How does a protein get a grip on a surface that is partly acidic and partly greasy? Carboxylates need polar partners to make up for the water they lose, while the hydrocarbon beside them needs a close, nonpolar fit. That is the problem posed by our target, a DUF2283 domain-containing protein from Lactobacillaceae.

Here is the target: MDLFKYSGKVKIEFVDGSRPLTGTVFGYTAPGDSDDNVQELDLKDVDDPKLTGVINITEPEIKSVTQL

And here is the starting binder, a nanobody: EVQLVESGGGLVQAGGSLRLSCAASGSISNIEAIGWYRQAPGKQRVVVASITSGGIIDYSNSVKGRFTISRDNAKNTVYLQMNSLKPEDTAVYYCWLRLPNRRSYWGQGTQVTVSS

Here is the predicted structure of the unmutated complex.
């Protein structure tokens, strides 16, 4: 899944069935720039009150991304 | 700080079995999910099996009935029993866990090679 194409508000569904997140794309990390050699997406202003600050998500955790 | 160490990979003939182990250490509390992913040459890293904190176990369709995930909470260890191995199971296998605030950690991977 190519994460670089997403911007603005997105909805993310996860492979482990955890609560989907809606948030605003804050940053992108290419595989070559990550410690674990995976793409990463950073979200701000996420819709889960238990989550604070900028949330880092690795591409292998993602089931789907919906551009909002 | 969390560290994940995989072991148990290797070379095996088709139809054979391997058991992978992943030992988790460091500041571990409230694991929300733990599991195994794999990455075949030229492919993306994809889920193989996972266990949630609620005890829900899930397998990719390609491994159902052949692979079994289990964990030993006393040792912070997760296992993957791989039976009836096929050449298409050849990959680097990664242990993965998620802590609160969606903090994810990956092991360095262990190579599994299944020869025909």
């Amino acid at each position: 899944m190519d994460l670089f194409k997403y911007s603005g508000k997105v909805k993310i569904e996860f492979v482990d069935g955890s609560r989907p997140l809606t948030g605003t794309v804050f940053g992108y990390t290419a595989p070559g720039d990550s410690d674990d050699n995976v793409q990463e997406l950073d979200l701000k202003d996420v819709d889960d009150p238990k989550l604070t600050g900028v949330i880092n998500i690795t591409e292998p955790e993602i089931k789907s991304v919906t551009q909002l | 700080e969390v560290q994940l160490v995989e072991s148990g990979g290797g070379l095996v003939q088709a139809g054979g079995s391997l058991r992978l182990s992943c030992a988790a250490s460091g500041s571990i509390s409230n694991i929300e999910a733990i599991g195994w992913y794999r990455q075949a040459p030229g492919k993306q890293r994809v889920v193989v099996a996972s266990i949630t904190s609620g005890g829900i176990i899930d397998y990719s369709n390609s491994v159902k009935g052949r692979f079994t995930i289990s964990r030993d909470n006393a040792k912070n260890t997760v296992y993957l029993q791989m039976n009836s191995l096929k050449p298409e199971d050849t990959a680097v296998y990664y242990c993965w866990l998620r802590l609160p605030n969606r903090r994810s950690y990956w092991g360095q991977g262990t190579q599994v090679t299944v020869s025909s």

Numbering runs sequentially along each chain, with no antibody scheme. Every structure and effect we discuss comes from computational prediction, with nothing measured.

The target offers acids at D16, D36 and E61, and nonpolar surface at F14, V15, L51, I55 and P60. The binder's framework meets it around P60 through Y37, R45 and W106, while the CDR3 loop reaches the target's D16, L51 and E61. We compare each variant with the reference, the best design so far. Mutations always refer to the binder.

For the S104Y variant, the interface is predicted to bind far worse, and no reliable pose emerges. In the reference, this CDR3 serine donates a hydrogen bond to the target's E61. Tyrosine also has a hydroxyl, but carries it at the end of a large ring, which may be hard to accommodate here.

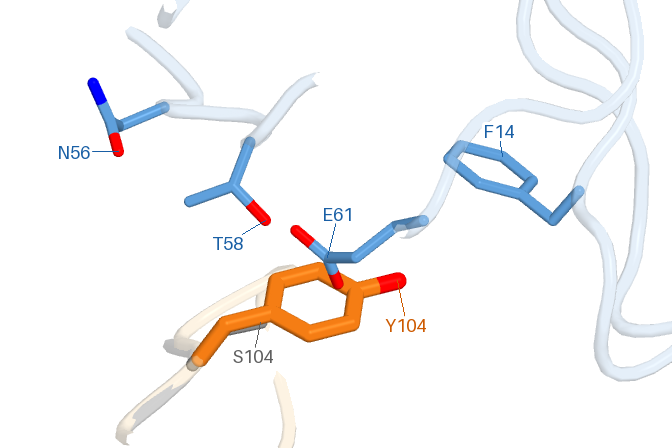
S104Y overlaid on the reference pose, with the old side chain gray, the new one orange, and target residues F14, N56, T58 and E61 blue. These views use one predicted model apiece and draw its polar contacts as dashes; the text counts only contacts that most of the models share.

One would expect S104T to bind much more weakly than the reference too, and its placement is uncertain. Threonine keeps the hydroxyl close to the backbone and adds only a methyl. That branch might crowd the site or shift the loop, so simply offering a hydroxyl to the target's E61 seems insufficient.

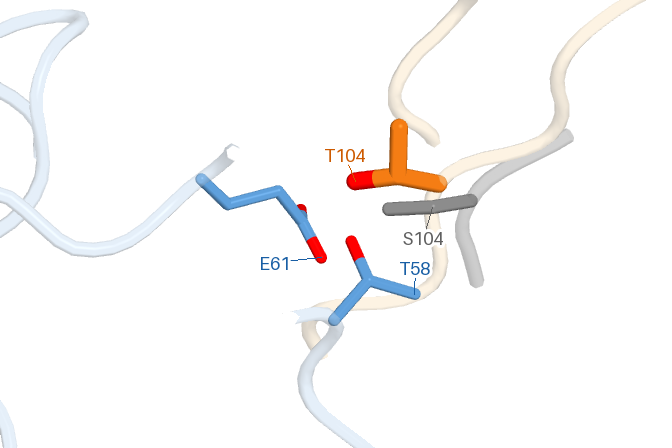
S104T overlaid on the reference pose, beside target T58 and E61.

Following R98K+S104K, predicted binding is sharply reduced, with no trustworthy complex. The binder's R98, also in CDR3, forms a salt bridge with the target's D16. Two lysines look like a reasonable match for D16 and E61, but both established contacts are altered at once, and we cannot apportion the loss.

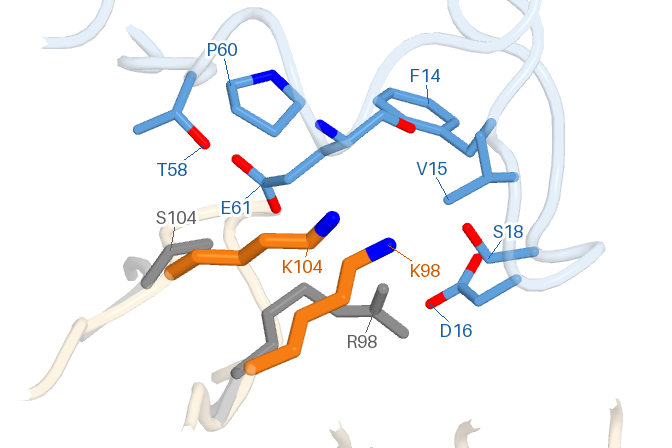
R98K+S104K overlaid on the reference pose, near target F14, V15, D16, S18, T58, P60 and E61.

If the binder is given L99G+R102A+S104P, it is expected to bind far worse, and it cannot be placed with confidence. All three sit in CDR3. L99 has no steady contact, but R102 lies against the target's F14, L51 and I55, hydrogen-bonds to S18 and pairs with E61. The variant removes both that arginine and the serine hydroxyl, perhaps leaving this binder too little to hold on with.

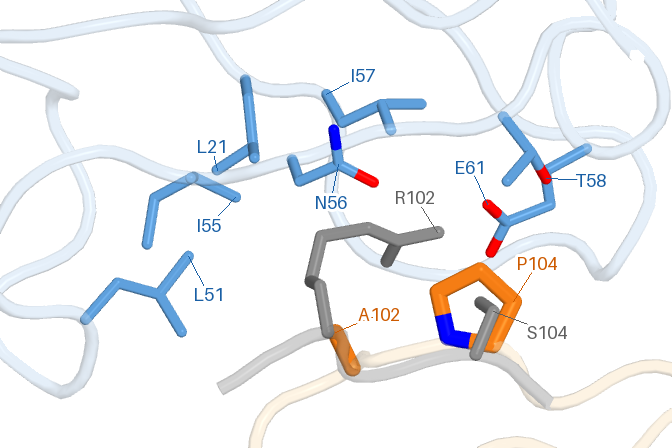
R102A and S104P overlaid on the reference pose, near target L21, L51, I55, N56, I57, T58 and E61.

R98K, applied alone, yields a much looser predicted binder, again without a dependable pose. Notice that the charge is unchanged. Arginine's flat guanidinium reaches farther than lysine's amine and can hydrogen-bond in several directions, so I infer that the site around the target's D16 needs that geometry as well as the charge.

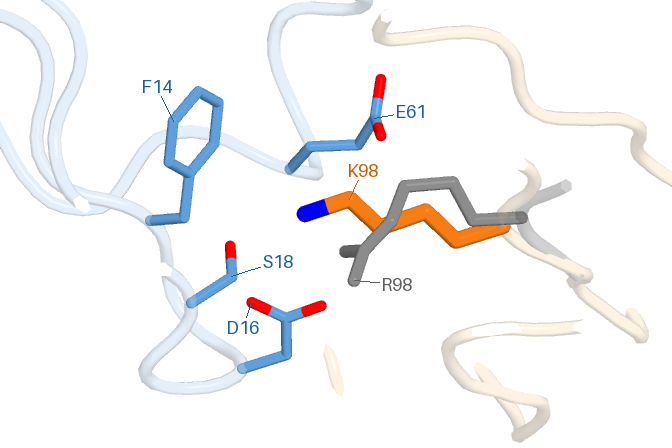
R98K overlaid on the reference pose, near target F14, D16, S18 and E61.

Introduced into the binder, I56S+D58T+R102A gives an improved predicted affinity and becomes the reference. A102 keeps only the packing on the target's L51, and the binder's N101 loses a hydrogen bond to the backbone of target T52. But the binder's R98 now takes over contacts with the target's F14 and S18, and its Y37 packs against target V15.

In CDR2, position 56 has no steady contact before or after, while the new threonine at 58 grazes the target's V15 and D16. Removing an aspartate so near D16 could relieve repulsion, and shortening residue 102 could give R98 room. Both are plausible, but no single mutation can claim the gain.

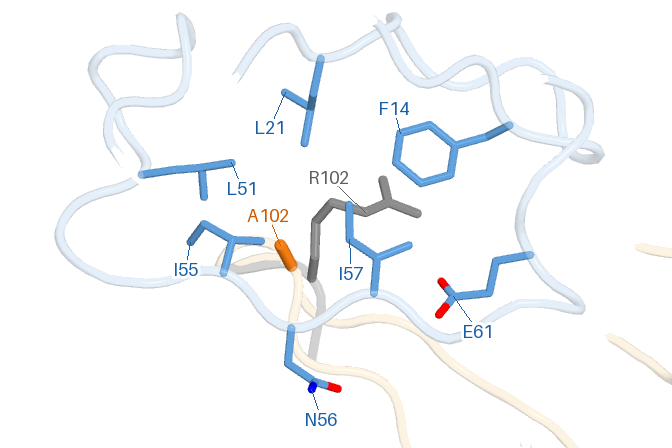
R102A among target F14, L21, L51, I55, N56, I57 and E61.

For the S50D+A102G variant, the modelled interface is far worse, and the pose is unresolved. The binder's S50, in CDR2, sits at the edge of the target's D16, so aspartate would bring like charges together. Glycine also removes the methyl that rests on target L51. Either could contribute.

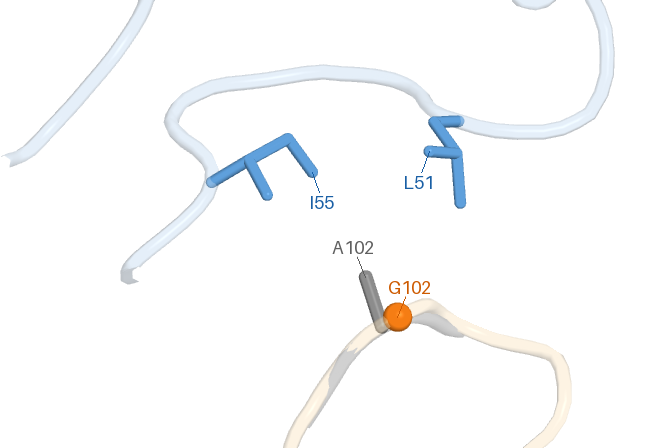
A102G overlaid on the reference pose, beside target L51 and I55.

One would expect the CDR3 variant W96Y+P100I+A102K to bind more weakly than the reference. Y96 keeps tryptophan's packing on the target's E61 and adds a hydrogen bond to it. I100, like the proline, only brushes target L51, while K102 stretches across target L21, L51 and I55. The binder's T52 also settles against target D16. These contacts do not explain the loss, though a charge amid nonpolar residues, or a loop missing its proline, could carry a cost.

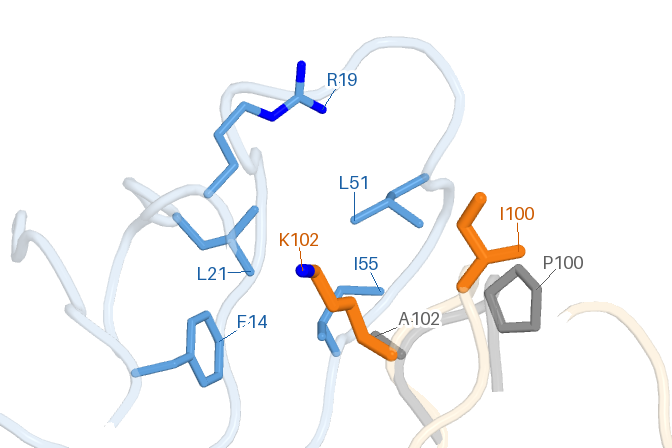
P100I and A102K near target F14, R19, L21, L51 and I55.

Following S50Q+N101S+A102I, predicted binding falls steeply, and no convincing pose is found. In the reference, S50 skims the target's D16, N101 skims L51 and I55, and A102 packs on L51. Isoleucine suits that greasy patch chemically, but it and the glutamine both demand more space. Crowding is one possibility among several.

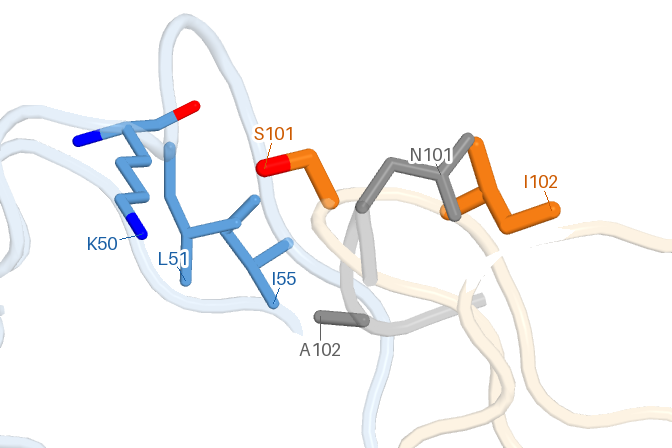
N101S and A102I overlaid on the reference pose, near target K50, L51 and I55.

If the binder is given S50T, it is predicted to bind better, and we carry this mutation forward. Serine's glancing contact with the target's D16 becomes real packing. Threonine probably fills a small gap with its methyl while staying polar and uncharged beside the acid. Aspartate and glutamine here accompanied large losses, although neither was tried alone.

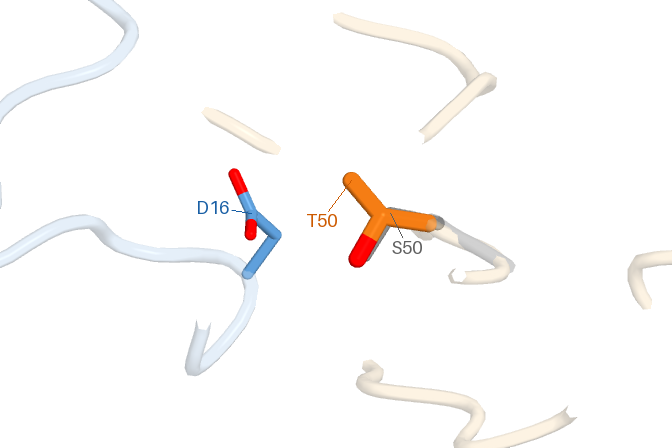
S50T beside target D16.

L99G+S104P, applied to this reference, yields a tighter predicted binder and replaces it. Proline gives up the hydrogen bond to the target's E61 and packs on target T58 instead. Position 99 still has no steady contact. The binder's N101 regains its hydrogen bond to the backbone of target T52, while its Y37 loses packing on target E61. A flexible glycine and a rigid proline may together reshape the loop.

Now recall that these mutations, together with R102A, fared very badly in the starting binder. The only difference is I56S, D58T and S50T, so the value of the CDR3 changes appears to depend on CDR2.

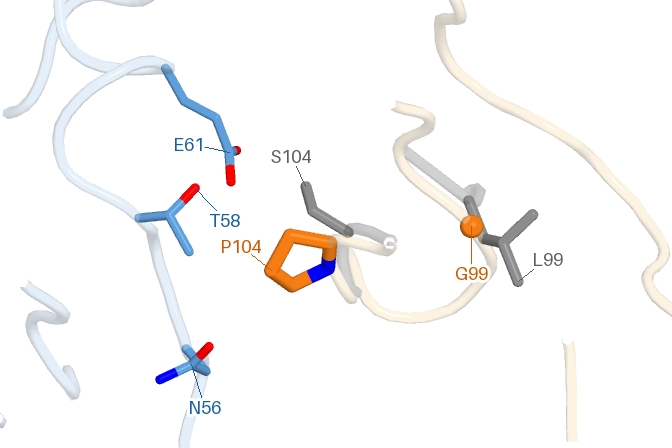
L99G+S104P, shown with target N56, T58 and E61.

Introduced into the binder, T52I+R98S+P104L gives a severely compromised predicted affinity and no credible pose. By now the binder's R98 bridges both D16 and E61 on the target and hydrogen-bonds to S18, a span serine cannot cover. That is my main suspect, but the variant also loses the proline and puts hydrocarbon in CDR2 at the edge of target D16 and S18.

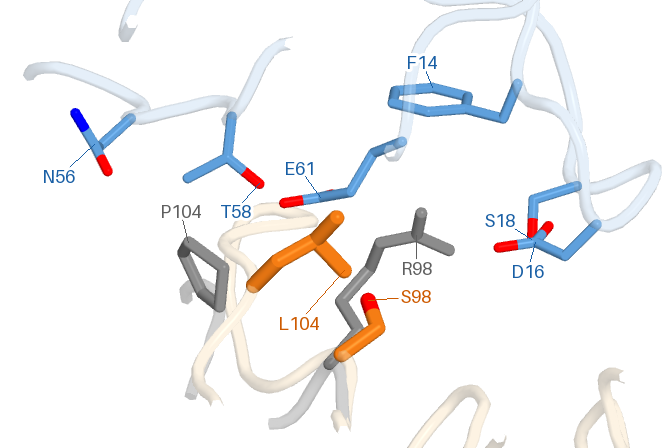
R98S and P104L overlaid on the reference pose, near target F14, D16, S18, N56, T58 and E61.

For the A33G variant, the interface is predicted to bind about the same, so the reference stays. This CDR1 alanine only just reaches the target's D16, and glycine loses that touch. The methyl apparently contributes little.

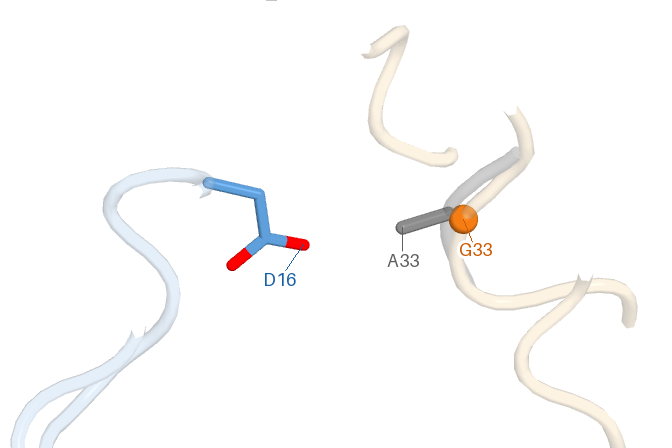
A33G beside target D16.

One would expect T58Y+P104L to bind far more weakly than the reference, with its position on the target in doubt. The binder's T58 lies lightly against target V15 and D16, where a tyrosine ring may not fit. Leucine could in principle pack on the target's T58 as proline does, but cannot constrain the backbone in the same way.

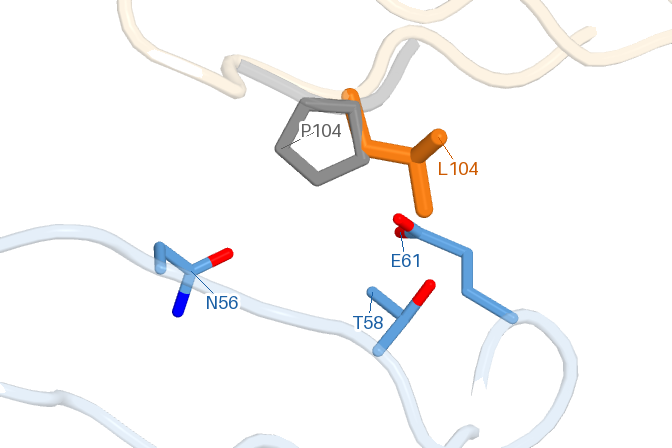
P104L overlaid on the reference pose, near target N56, T58 and E61.

Following T52D+T58S+N101W, binding is predicted to drop greatly, and the complex cannot be modelled reliably. The binder's position 52 brings a negative charge toward target D16, and its position 58 loses a methyl near target V15. Tryptophan replaces an asparagine that packs on the target's L51 and bonds to the backbone of target T52. Repulsion and bulk are both candidate explanations.

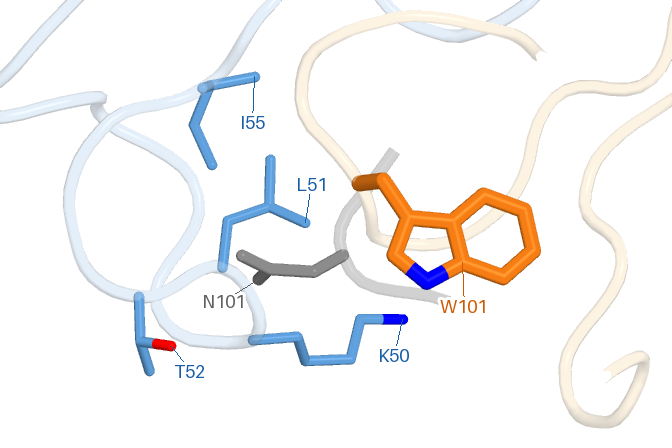
N101W overlaid on the reference pose, near target K50, L51, T52 and I55.

If the binder is given A33T+R98P, it is expected to bind much worse, and no firm pose appears. Threonine enlarges a residue at the fringe of the target's D16. Proline removes the guanidinium serving target D16, S18 and E61, which seems the more serious change given what lysine does at this position.

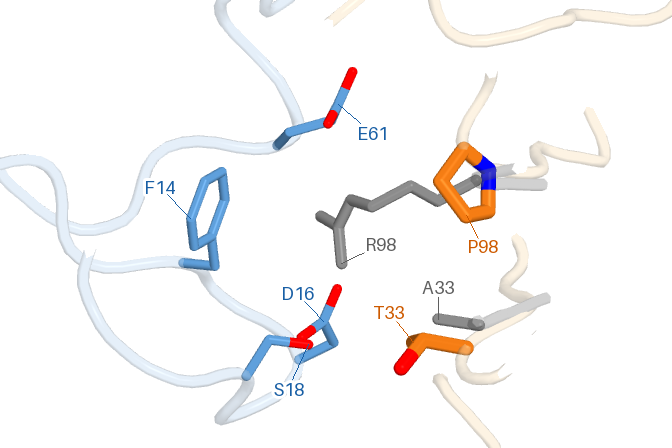
A33T+R98P overlaid on the reference pose, near target F14, D16, S18 and E61.

N101R, applied alone, yields a far looser predicted binder whose pose is uncertain. Asparagine's short amide can reach the backbone of target T52 while lying against L51. A long, charged arginine probably cannot do both, so an acidic target does not welcome positive charge everywhere.

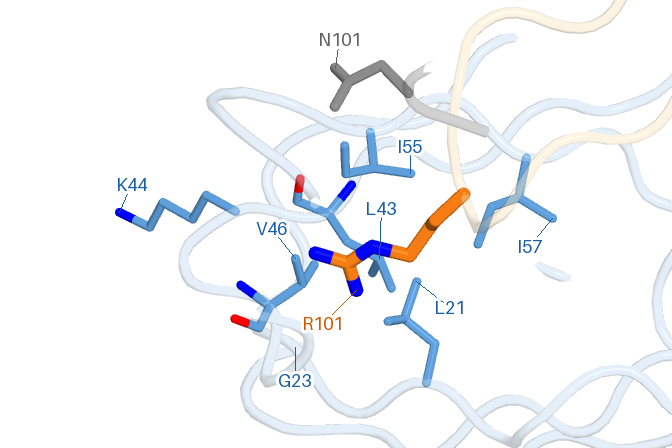
N101R overlaid on the reference pose, near target L21, G23, L43, K44, V46, I55 and I57.

Introduced into the binder, A33G+T58Q+P104G gives a compromised predicted affinity. Q58 now packs on the target's D16, while G33 lets go of it. G104 merely grazes target E61, and the target's T58 loses its packing with both the proline and the binder's W106. Since A33G alone makes little difference, suspicion falls on the other two mutations, particularly the lost proline.

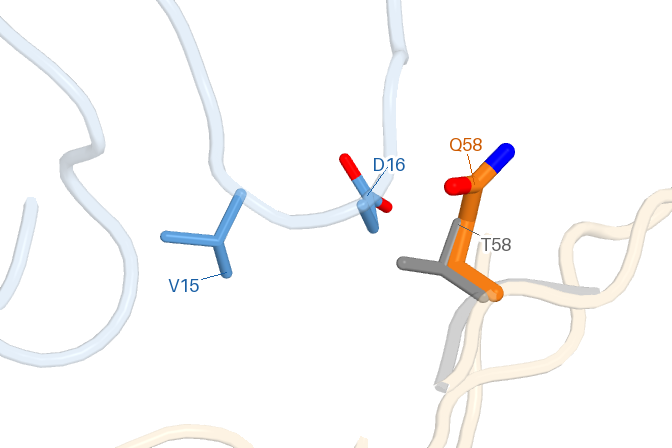
T58Q beside target V15 and D16.

For the W96L+R98L+P104W variant, the predicted interface is far worse, with no pose we can trust. Leucines replace the ring lying on the target's E61 and the arginine pairing with D16 and E61, while a bulky indole replaces the proline at target T58. Burying those acids without a charged partner would probably be costly, although the three changes cannot be separated.

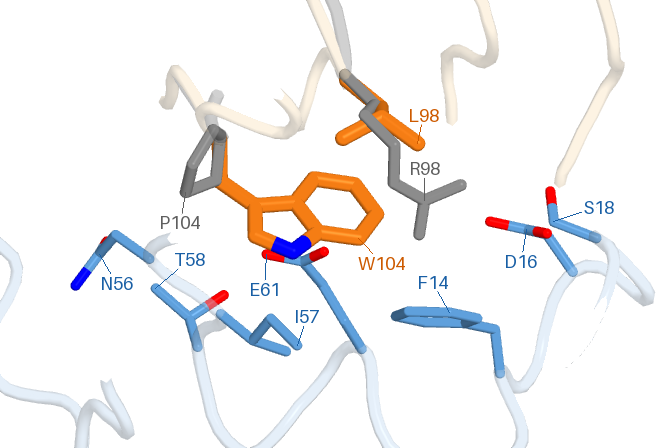
R98L and P104W overlaid on the reference pose, near target F14, D16, S18, N56, I57, T58 and E61.

The best design overall therefore carries S50T+I56S+D58T+L99G+R102A+S104P. It is predicted to bind far better than the starting nanobody, with a confidently modelled interface.

Here is its sequence: EVQLVESGGGLVQAGGSLRLSCAASGSISNIEAIGWYRQAPGKQRVVVATITSGGSITYSNSVKGRFTISRDNAKNTVYLQMNSLKPEDTAVYYCWLRGPNARPYWGQGTQVTVSS

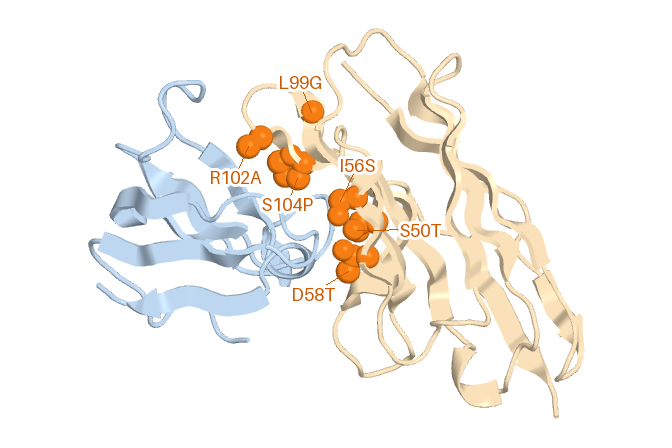
The whole final complex, with the target pale blue, the binder pale orange, and side chains that differ from the start as orange spheres.

So what does this target want? The predictions favor an arginine at binder position 98, spanning the target's D16, S18 and E61, with W96 lying against E61. Around target D16 they favor small, neutral CDR2 residues, with threonine at 50 the best supported and threonine at 58 gained as part of a group. At target L51 they favor compact side chains: N101, which also bonds to the target backbone, and A102. With that CDR2 in place, they favor G99 together with P104, which packs on the target's T58.

The binder's framework, never varied here, supplies the rest. Y37, V47, R45 and W106 cover the target's V15, V38, T58 and P60, while Q44 and R45 hydrogen-bond to the backbone of target M1 and D36.

The predictions argue against replacing R98, even with lysine, and against bulky residues at binder positions 101 and 104. More tentatively, they disfavor acids near the target's D16. And they favor judging each mutation in its context, because the same loop changes can accompany a large loss in one binder and a gain in a close relative.